# Recognition of a phosphopantetheine binding protein by an antibody Fv

The target was a phosphopantetheine binding protein. Its site was largely helical, with a hydrophobic patch bordered by polar and charged side chains. All structures and binding outcomes described here were computed, and none was measured experimentally.

Target sequence: MDSLGHDIAKLWAQHLECAEVGVDDDFFTLGGNSLSGIKIIDQVAEEYGVRLSVRDFYLAQTPARVAALIEQGRAAA

Starting Fv: VH: EVQLVQSGAEVKKPGSSVKVSCKASGYTISEYFTHWVRQAPGQSLEWIGYIYAKAGKTDYNQKFKNRATLTVDNPTNTAYMELSSLRSEDTAFYYCVNLEIESDYWGQGTLVTVSS VL: DIQLTQSPSTLSASVGDRVTITCRASESTSDSDYIEITWFQQKPGKAPKLLMYANDKLQSGVPSRFSGSGSGTEFTLTISSLQPDDFATYYCQQDDFPKHSFGQGTKVEVK

A model of the two together, with the target as the first chain:
Amino acid sequence: MDSLGHDIAKLWAQHLECAEVGVDDDFFTLGGNSLSGIKIIDQVAEEYGVRLSVRDFYLAQTPARVAALIEQGRAAA
Amino acid sequence: EVQLVQSGAEVKKPGSSVKVSCKASGYTISEYFTHWVRQAPGQSLEWIGYIYAKAGKTDYNQKFKNRATLTVDNPTNTAYMELSSLRSEDTAFYYCVNLEIESDYWGQGTLVTVSS
Amino acid sequence: DIQLTQSPSTLSASVGDRVTITCRASESTSDSDYIEITWFQQKPGKAPKLLMYANDKLQSGVPSRFSGSGSGTEFTLTISSLQPDDFATYYCQQDDFPKHSFGQGTKVEVK
Repeated sequence: MDSLGHDIAKLWAQHLECAEVGVDDDFFTLGGNSLSGIKIIDQVAEEYGVRLSVRDFYLAQTPARVAALIEQGRAAA
Repeated sequence: EVQLVQSGAEVKKPGSSVKVSCKASGYTISEYFTHWVRQAPGQSLEWIGYIYAKAGKTDYNQKFKNRATLTVDNPTNTAYMELSSLRSEDTAFYYCVNLEIESDYWGQGTLVTVSS
Repeated sequence: DIQLTQSPSTLSASVGDRVTITCRASESTSDSDYIEITWFQQKPGKAPKLLMYANDKLQSGVPSRFSGSGSGTEFTLTISSLQPDDFATYYCQQDDFPKHSFGQGTKVEVK
């Protein structure tokens, strides 16, 4: 387990105003929407240098899967 | 391997309903968005709606909101699209679609013909 | 709620030609005015195939002669040197997270 998934879960908690978010918690079940999704995409680009597409973010659904996408983007760069 | 297999062609009369099935293999259908898209012969693609059973969410193109119903049956790993009050303009190929991160997966399409 | 309009509706071209297809979006009514375009290729009798996403990102396995560009409300798909396999209909799609809109399509056919 990488710590990136945990860090992404904190971003979700922050943007969705949830007390705690697990690495496998679903973005849409927690009340995520297009605005919160785009804000997280922007923050990930700023902090990790990888800009996720809306499509990839939408389909990832969980902090763990988003972290995997970030790692793939870093490896490809 | 991921596969979406749809039910066979249907011929319907105006005013009736149709229910198209979409059985998934290689993944659990409720864990992903399932979209429904149609295409009249020789025409453009038209989005009908989605269902995301994991979060209990559905939504529809406004054009279909009062006539389309999307459901998932978890035990059979099958999605369904029901369209009521059929008209001749509803004659089309109907597709279920799963949009994965690495690729999209489309059912083979179901032709629904509405004629008197 | 975004309408997508493609131009041209039909394009006649020869192998080797540079082909450009345009997709224009109407005003967005979503919470965000950011628009991402996905491009699909469809051949007769087959389901559409994902070609490009996020305006300019090539799907795995798609030849590099395909490219995308654009921002705001105007987007393009370009085929740098048309090949026989590229005669098909191309659709743009907007992912309004998670809703979708499709353009009316652009048919690329043999001159």

Residues are numbered sequentially along each chain, without an antibody numbering scheme. In the starting model, heavy-chain F33 and light-chain F97 both lay against target F28 and Y58, while heavy-chain L99 and I101 covered target L59. Heavy-chain Y52 made hydrogen bonds to target D26 and Q61. Each variant was compared with its parent, the best design at that point.

## Light-chain F97L

Judged against the parent, the light-chain F97L variant's predicted hold on the target was neither firmer nor looser. This CDR-L3 phenylalanine had contacted target F28, N33, S34, V54, F57 and Y58. The smaller leucine met target R55 and Y58, and its backbone formed a hydrogen bond to Y58. The new interactions may have offset the lost aromatic surface. The parent was retained.

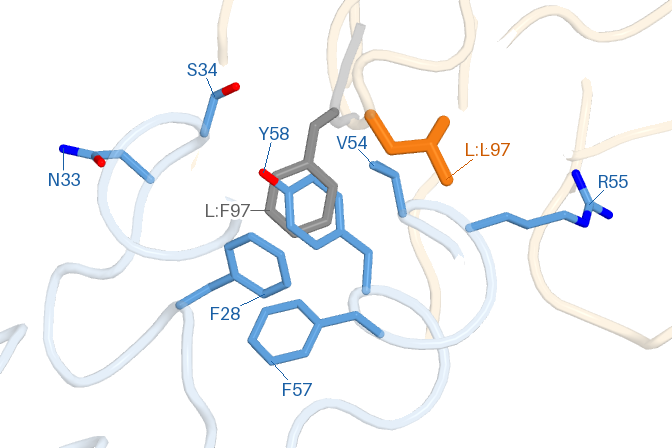
Light-chain F97L is shown with the old side chain in gray, the new one in orange and target residues, including F28, R55 and Y58, in blue. The close-ups each come from a single predicted structure, whose polar contacts are dashed; the text counts only contacts that most of the models share.

## Light-chain F97W

The light-chain F97W variant was predicted to preserve affinity. Of the phenylalanine's partners, tryptophan kept only target Y58, and heavy-chain L99 lost its contact with target L59. These thinner contacts did not explain the unchanged outcome. With neither replacement offering an advantage, phenylalanine stayed.

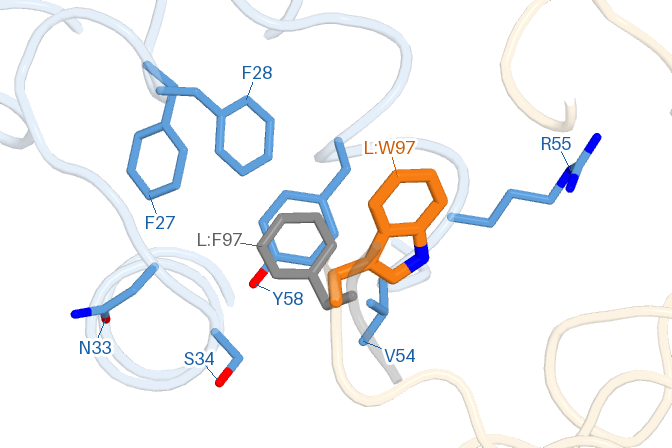
Light-chain F97W is drawn among target residues including F28, V54 and Y58.

## Heavy-chain A55K

For modelled binding, heavy-chain A55K was unfavorable. The CDR-H2 alanine had rested against target F28 and T29, whereas the lysine variant could not be placed reliably on the target. A long, charged side chain may have fitted poorly where a methyl group had sufficed, although no dependable structure confirmed this. The edit was discarded.

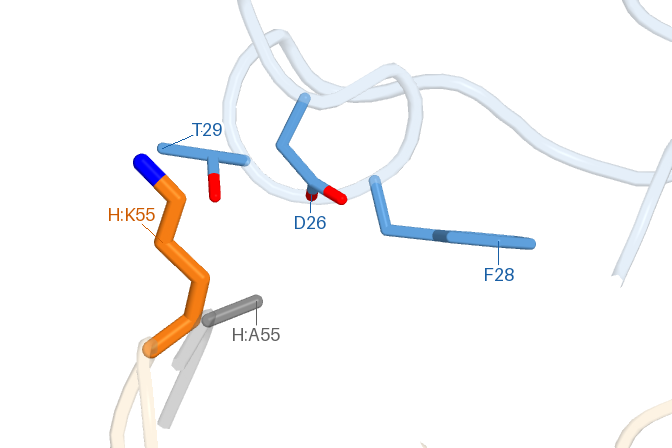
Heavy-chain A55K is laid onto the parent's pose beside target D26, F28 and T29.

## Heavy-chain K57V with light-chain D31V and E36F

The variant combining heavy-chain K57V with light-chain D31V and E36F had a looser predicted hold than the parent. Heavy-chain K57 had lain against target F28 and hydrogen-bonded to its backbone. In CDR-L1, light-chain E36 had contacted target S53 and V54 and bonded to the V54 backbone, while light-chain D31 only grazed target S34 and L35.

No trustworthy arrangement emerged for the variant. Valine and phenylalanine side chains cannot replace such hydrogen bonds, which suggested a cause, but no single edit could be blamed. None was kept.

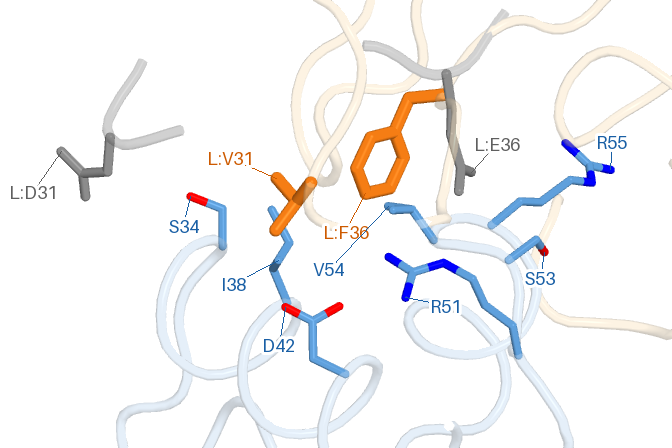
Light-chain E36F and D31V are superimposed on the parent's pose near target S34, S53, V54 and R55.

## Heavy-chain Y32W, S103A and D104S

Together, heavy-chain Y32W, S103A and D104S were computed to be affinity-preserving. In CDR-H1, a tyrosine that had brushed target Q61 and R65 became a tryptophan resting on target L59. In CDR-H3, position 103 went from marginal contact with target R55 to a backbone hydrogen bond, while position 104 still only skimmed that arginine. The added contacts brought no evident net benefit, and the parent stood.

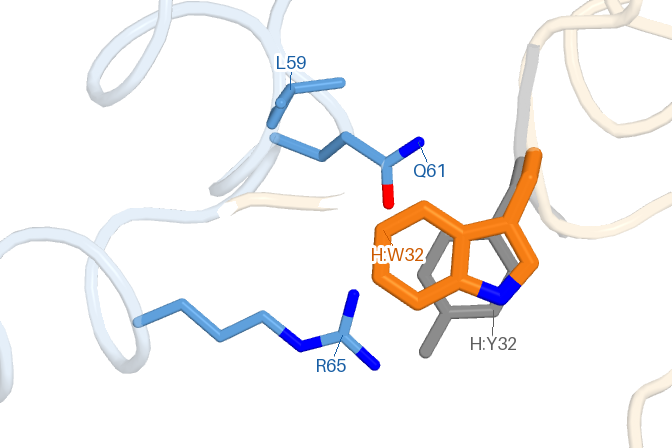
Heavy-chain Y32W appears with target L59, Q61 and R65.

## Heavy-chain K54D

Heavy-chain K54D had essentially no effect on predicted binding. The CDR-H2 lysine had lain against target D26, but the aspartate made no persistent target contact. Reversing a charge near an acidic residue might have been costly, so the tolerance suggested that this side chain contributed little. Lysine was retained.

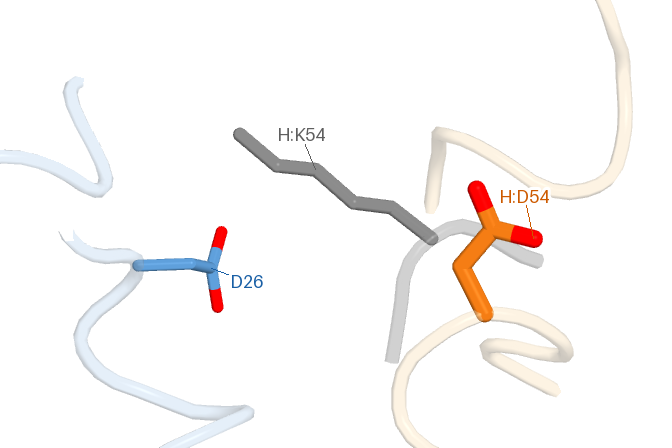
Heavy-chain K54D is shown beside target D26.

## Heavy-chain L99P

Relative to the parent, the heavy-chain L99P variant's modelled hold was firmer. Proline contacted target L59 just as leucine had, and the gains appeared elsewhere. Heavy-chain I101 reached target D56, heavy-chain D104 formed a salt bridge with target R55, and light-chain F97 added target I38 to its partners.

Because its ring restricts backbone rotation, proline may have held CDR-H3 in a shape that presented neighboring side chains more effectively while preserving a nonpolar contact. This variant became the parent.

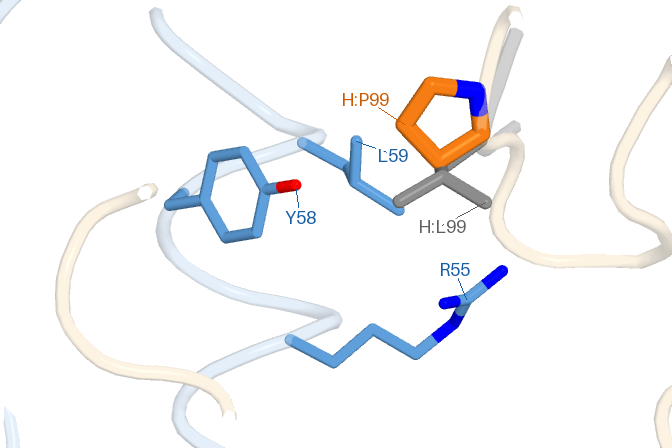
Heavy-chain L99P is drawn with target R55, Y58 and L59.

## Heavy-chain F33W

The prediction classed heavy-chain F33W as affinity-preserving. The larger CDR-H1 ring met the same target residues, F28 and Y58. Heavy-chain K57 regained contact with target F28, but light-chain Y34 lost target I38, and light-chain F97 lost target G37 and I38. A gain on one chain may have balanced losses on the other. The parent was unchanged.

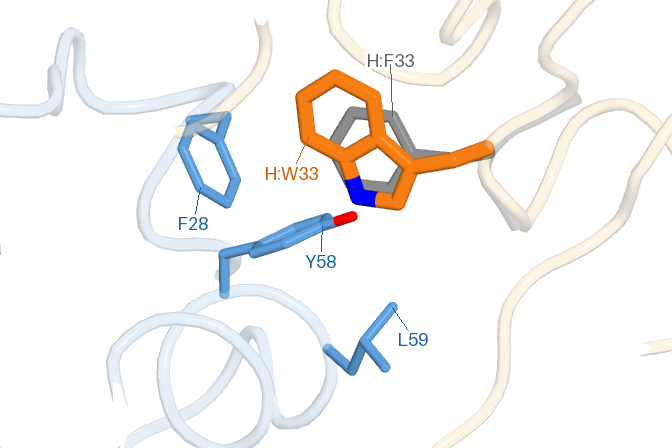
Heavy-chain F33W appears alongside target F28, Y58 and L59.

## Light-chain P98G

Light-chain P98G was favorable for computed binding. The CDR-L3 proline had simply rested against target Y58, whereas glycine made a backbone hydrogen bond to it. Light-chain D95 also gained both a hydrogen bond and close packing with that tyrosine, and heavy-chain K57 recovered its contact with target F28.

Replacing proline with glycine frees a backbone amide, removes bulk and permits more conformations. Any of these could have helped the loop settle around the tyrosine. The edit joined heavy-chain L99P in the parent.

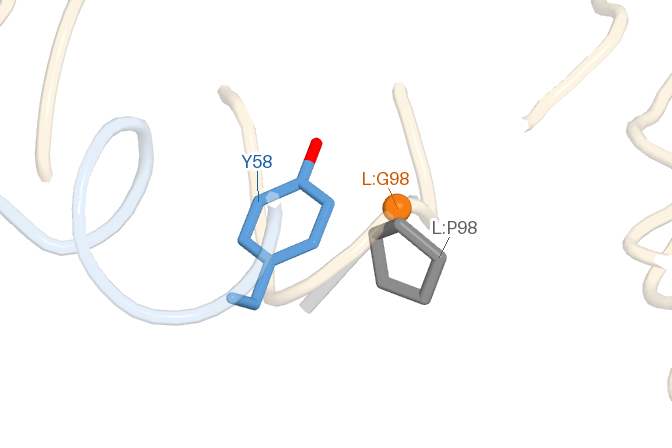
Light-chain P98G is shown with target Y58.

## Heavy-chain Y32D, F33W and E100G

With heavy-chain Y32D, F33W and E100G, the predicted hold on the target was firmer than the parent's. Position 32 remained peripheral, keeping a glancing contact with target Q61 and losing that with R65. Tryptophan at position 33 retained target F28 and Y58 and extended to L59. Glycine at position 100 preserved the backbone hydrogen bond to target R55, which required no glutamate side chain.

The broader ring may have covered the hydrophobic patch more fully. However, F33W alone had been neutral in an earlier parent, so the improvement could not be assigned to it. All three edits were carried forward.

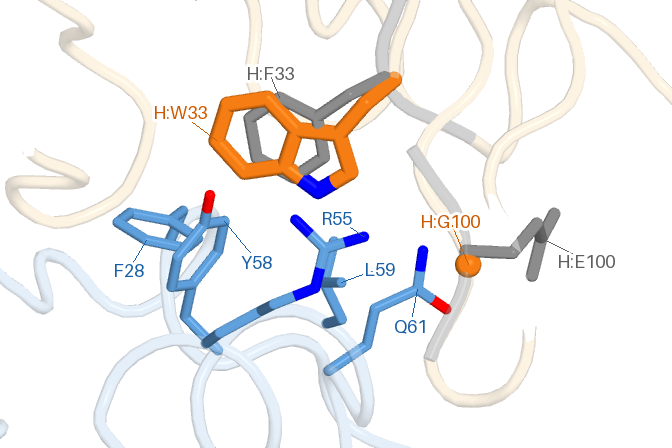
Heavy-chain F33W and E100G are drawn with target F28, R55, Y58, L59 and Q61.

## Heavy-chain T58S

The heavy-chain T58S variant was expected to preserve affinity. Neither threonine nor serine at this CDR-H2 position engaged the target consistently, so the deleted methyl group probably had little role in recognition. The edit was not adopted.

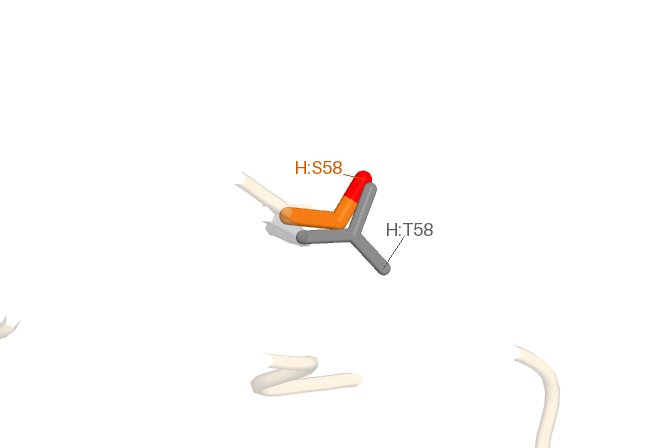
Heavy-chain T58S is shown with no target residue near enough to draw.

## Light-chain G98A

For predicted binding, light-chain G98A was unfavorable. Alanine lay against target Y58 but lacked glycine's backbone hydrogen bond to it. Heavy-chain I101 also lost target A60, and light-chain F97 lost target F28.

Alanine has a backbone amide hydrogen, so proline's lack of one was unlikely to be the whole explanation for glycine's advantage. More plausibly, the loop needed the space or backbone angles that glycine allowed and both other residues restricted. Glycine was kept.

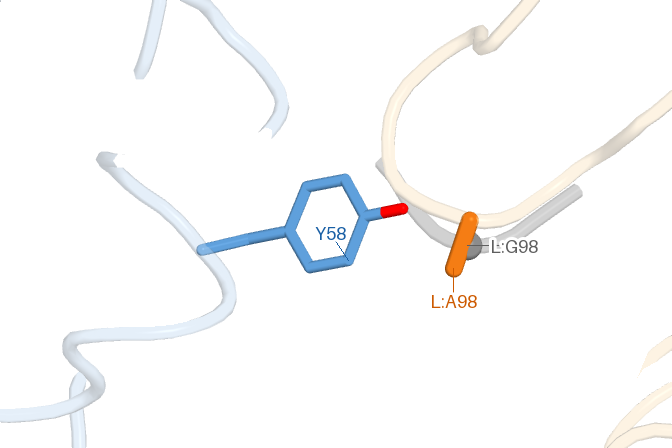
Light-chain G98A appears beside target Y58.

## Heavy-chain E31D

The heavy-chain E31D variant's modelled hold was about as firm as the parent's. Both residues bonded to target Q61 through the CDR-H1 backbone, which probably explained why shortening the acidic side chain mattered little. Glutamate remained.

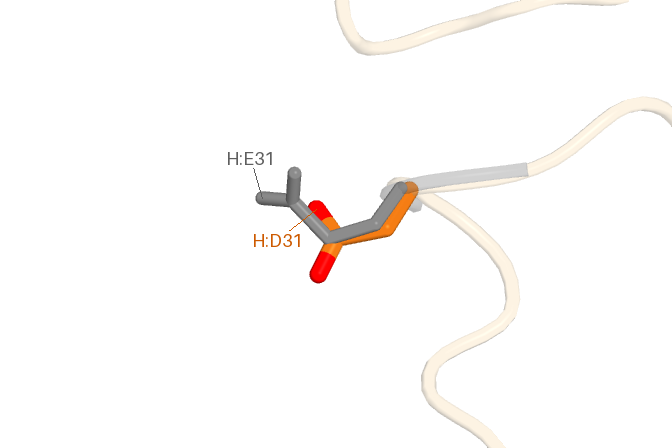
Heavy-chain E31D is shown without target residues, none being close enough to draw.

## Heavy-chain E31D and S103T with light-chain D96F

The combination of heavy-chain E31D and S103T with light-chain D96F was modelled as affinity-preserving. Heavy-chain D31 kept the backbone bond to target Q61, and heavy-chain position 103 had no lasting target contact before or after. Light-chain F96 settled against target S34, which the aspartate had only grazed.

Elsewhere, light-chain Y53 gained target D56, while heavy-chain W33 lost target L59 and heavy-chain K54 lost target D26. Contact seemed to have been redistributed without net gain, and the edits were left out.

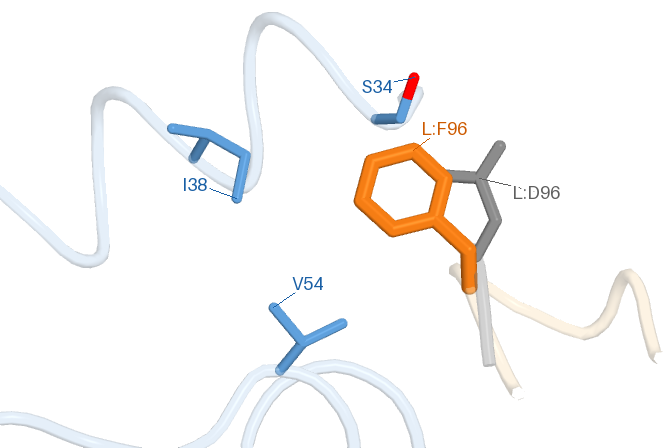
Light-chain D96F is drawn with target S34, I38 and V54.

## Light-chain S32I

Light-chain S32I had no appreciable effect on computed binding. The CDR-L1 serine had lightly touched target S34 and I38. Isoleucine made fuller contact with S34, but light-chain Y34 lost target I38. The extra hydrophobic bulk may merely have traded one contact for another, and serine stayed.

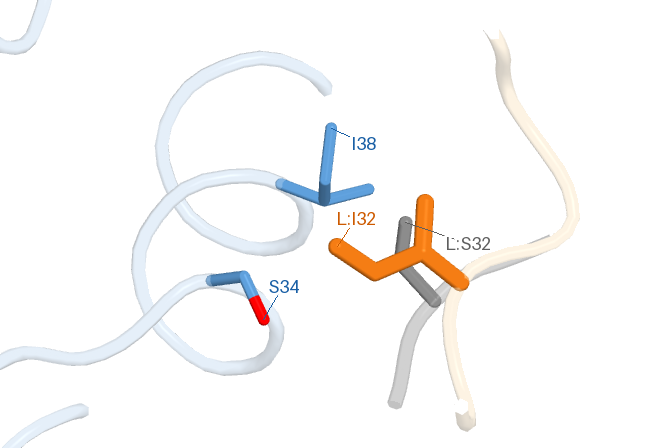
Light-chain S32I appears with target S34 and I38.

## Light-chain S30T

Compared with the parent, the light-chain S30T variant was predicted to hold the target neither more nor less firmly. Neither small hydroxyl-bearing residue made a sustained target contact from this CDR-L1 position, consistent with the neutral result. The parent was retained.

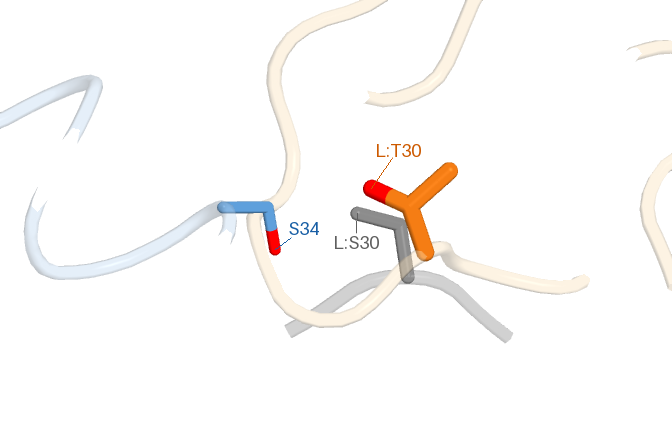
Light-chain S30T is shown near target S34.

## The resulting Fv

The best design carried heavy-chain Y32D, F33W, L99P and E100G together with light-chain P98G. Its predicted binding was far better than that of the starting Fv, although confidence in the modelled interface was only moderate.

Final Fv: VH: EVQLVQSGAEVKKPGSSVKVSCKASGYTISEDWTHWVRQAPGQSLEWIGYIYAKAGKTDYNQKFKNRATLTVDNPTNTAYMELSSLRSEDTAFYYCVNPGIESDYWGQGTLVTVSS VL: DIQLTQSPSTLSASVGDRVTITCRASESTSDSDYIEITWFQQKPGKAPKLLMYANDKLQSGVPSRFSGSGSGTEFTLTISSLQPDDFATYYCQQDDFGKHSFGQGTKVEVK

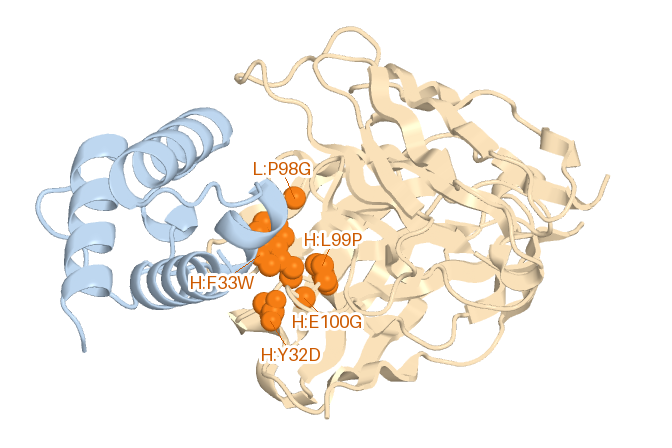
The whole final complex is shown with the target in pale blue, the binder in pale orange and side chains that differ from the start as orange spheres.

## What the predictions favored

The predictions favored aromatic and nonpolar coverage of target F28, Y58 and L59. Heavy-chain W33 spanned all three, while light-chain F97 covered F28 and Y58 and extended to target I38, V54 and F57. Both binder positions tolerated other large hydrophobic residues in the parents tested. Heavy-chain I101 supplied aliphatic contact with target L59, A60 and L69.

Polar interactions accompanied this packing. Heavy-chain Y52 bonded to target D26 and Q61, light-chain D95 to target Y58, and light-chain E36 to the backbone of target V54 and R55. Acidic heavy-chain D104 paired with target R55.

The clearest individual preferences appeared to concern loop shape: proline at heavy-chain position 99 and glycine at light-chain position 98. Added bulk at the margins brought no predicted advantage. The models argued against even a methyl side chain at light-chain position 98, against lysine in place of the small heavy-chain A55, and against jointly replacing heavy-chain K57 and light-chain D31 and E36 with hydrophobic residues.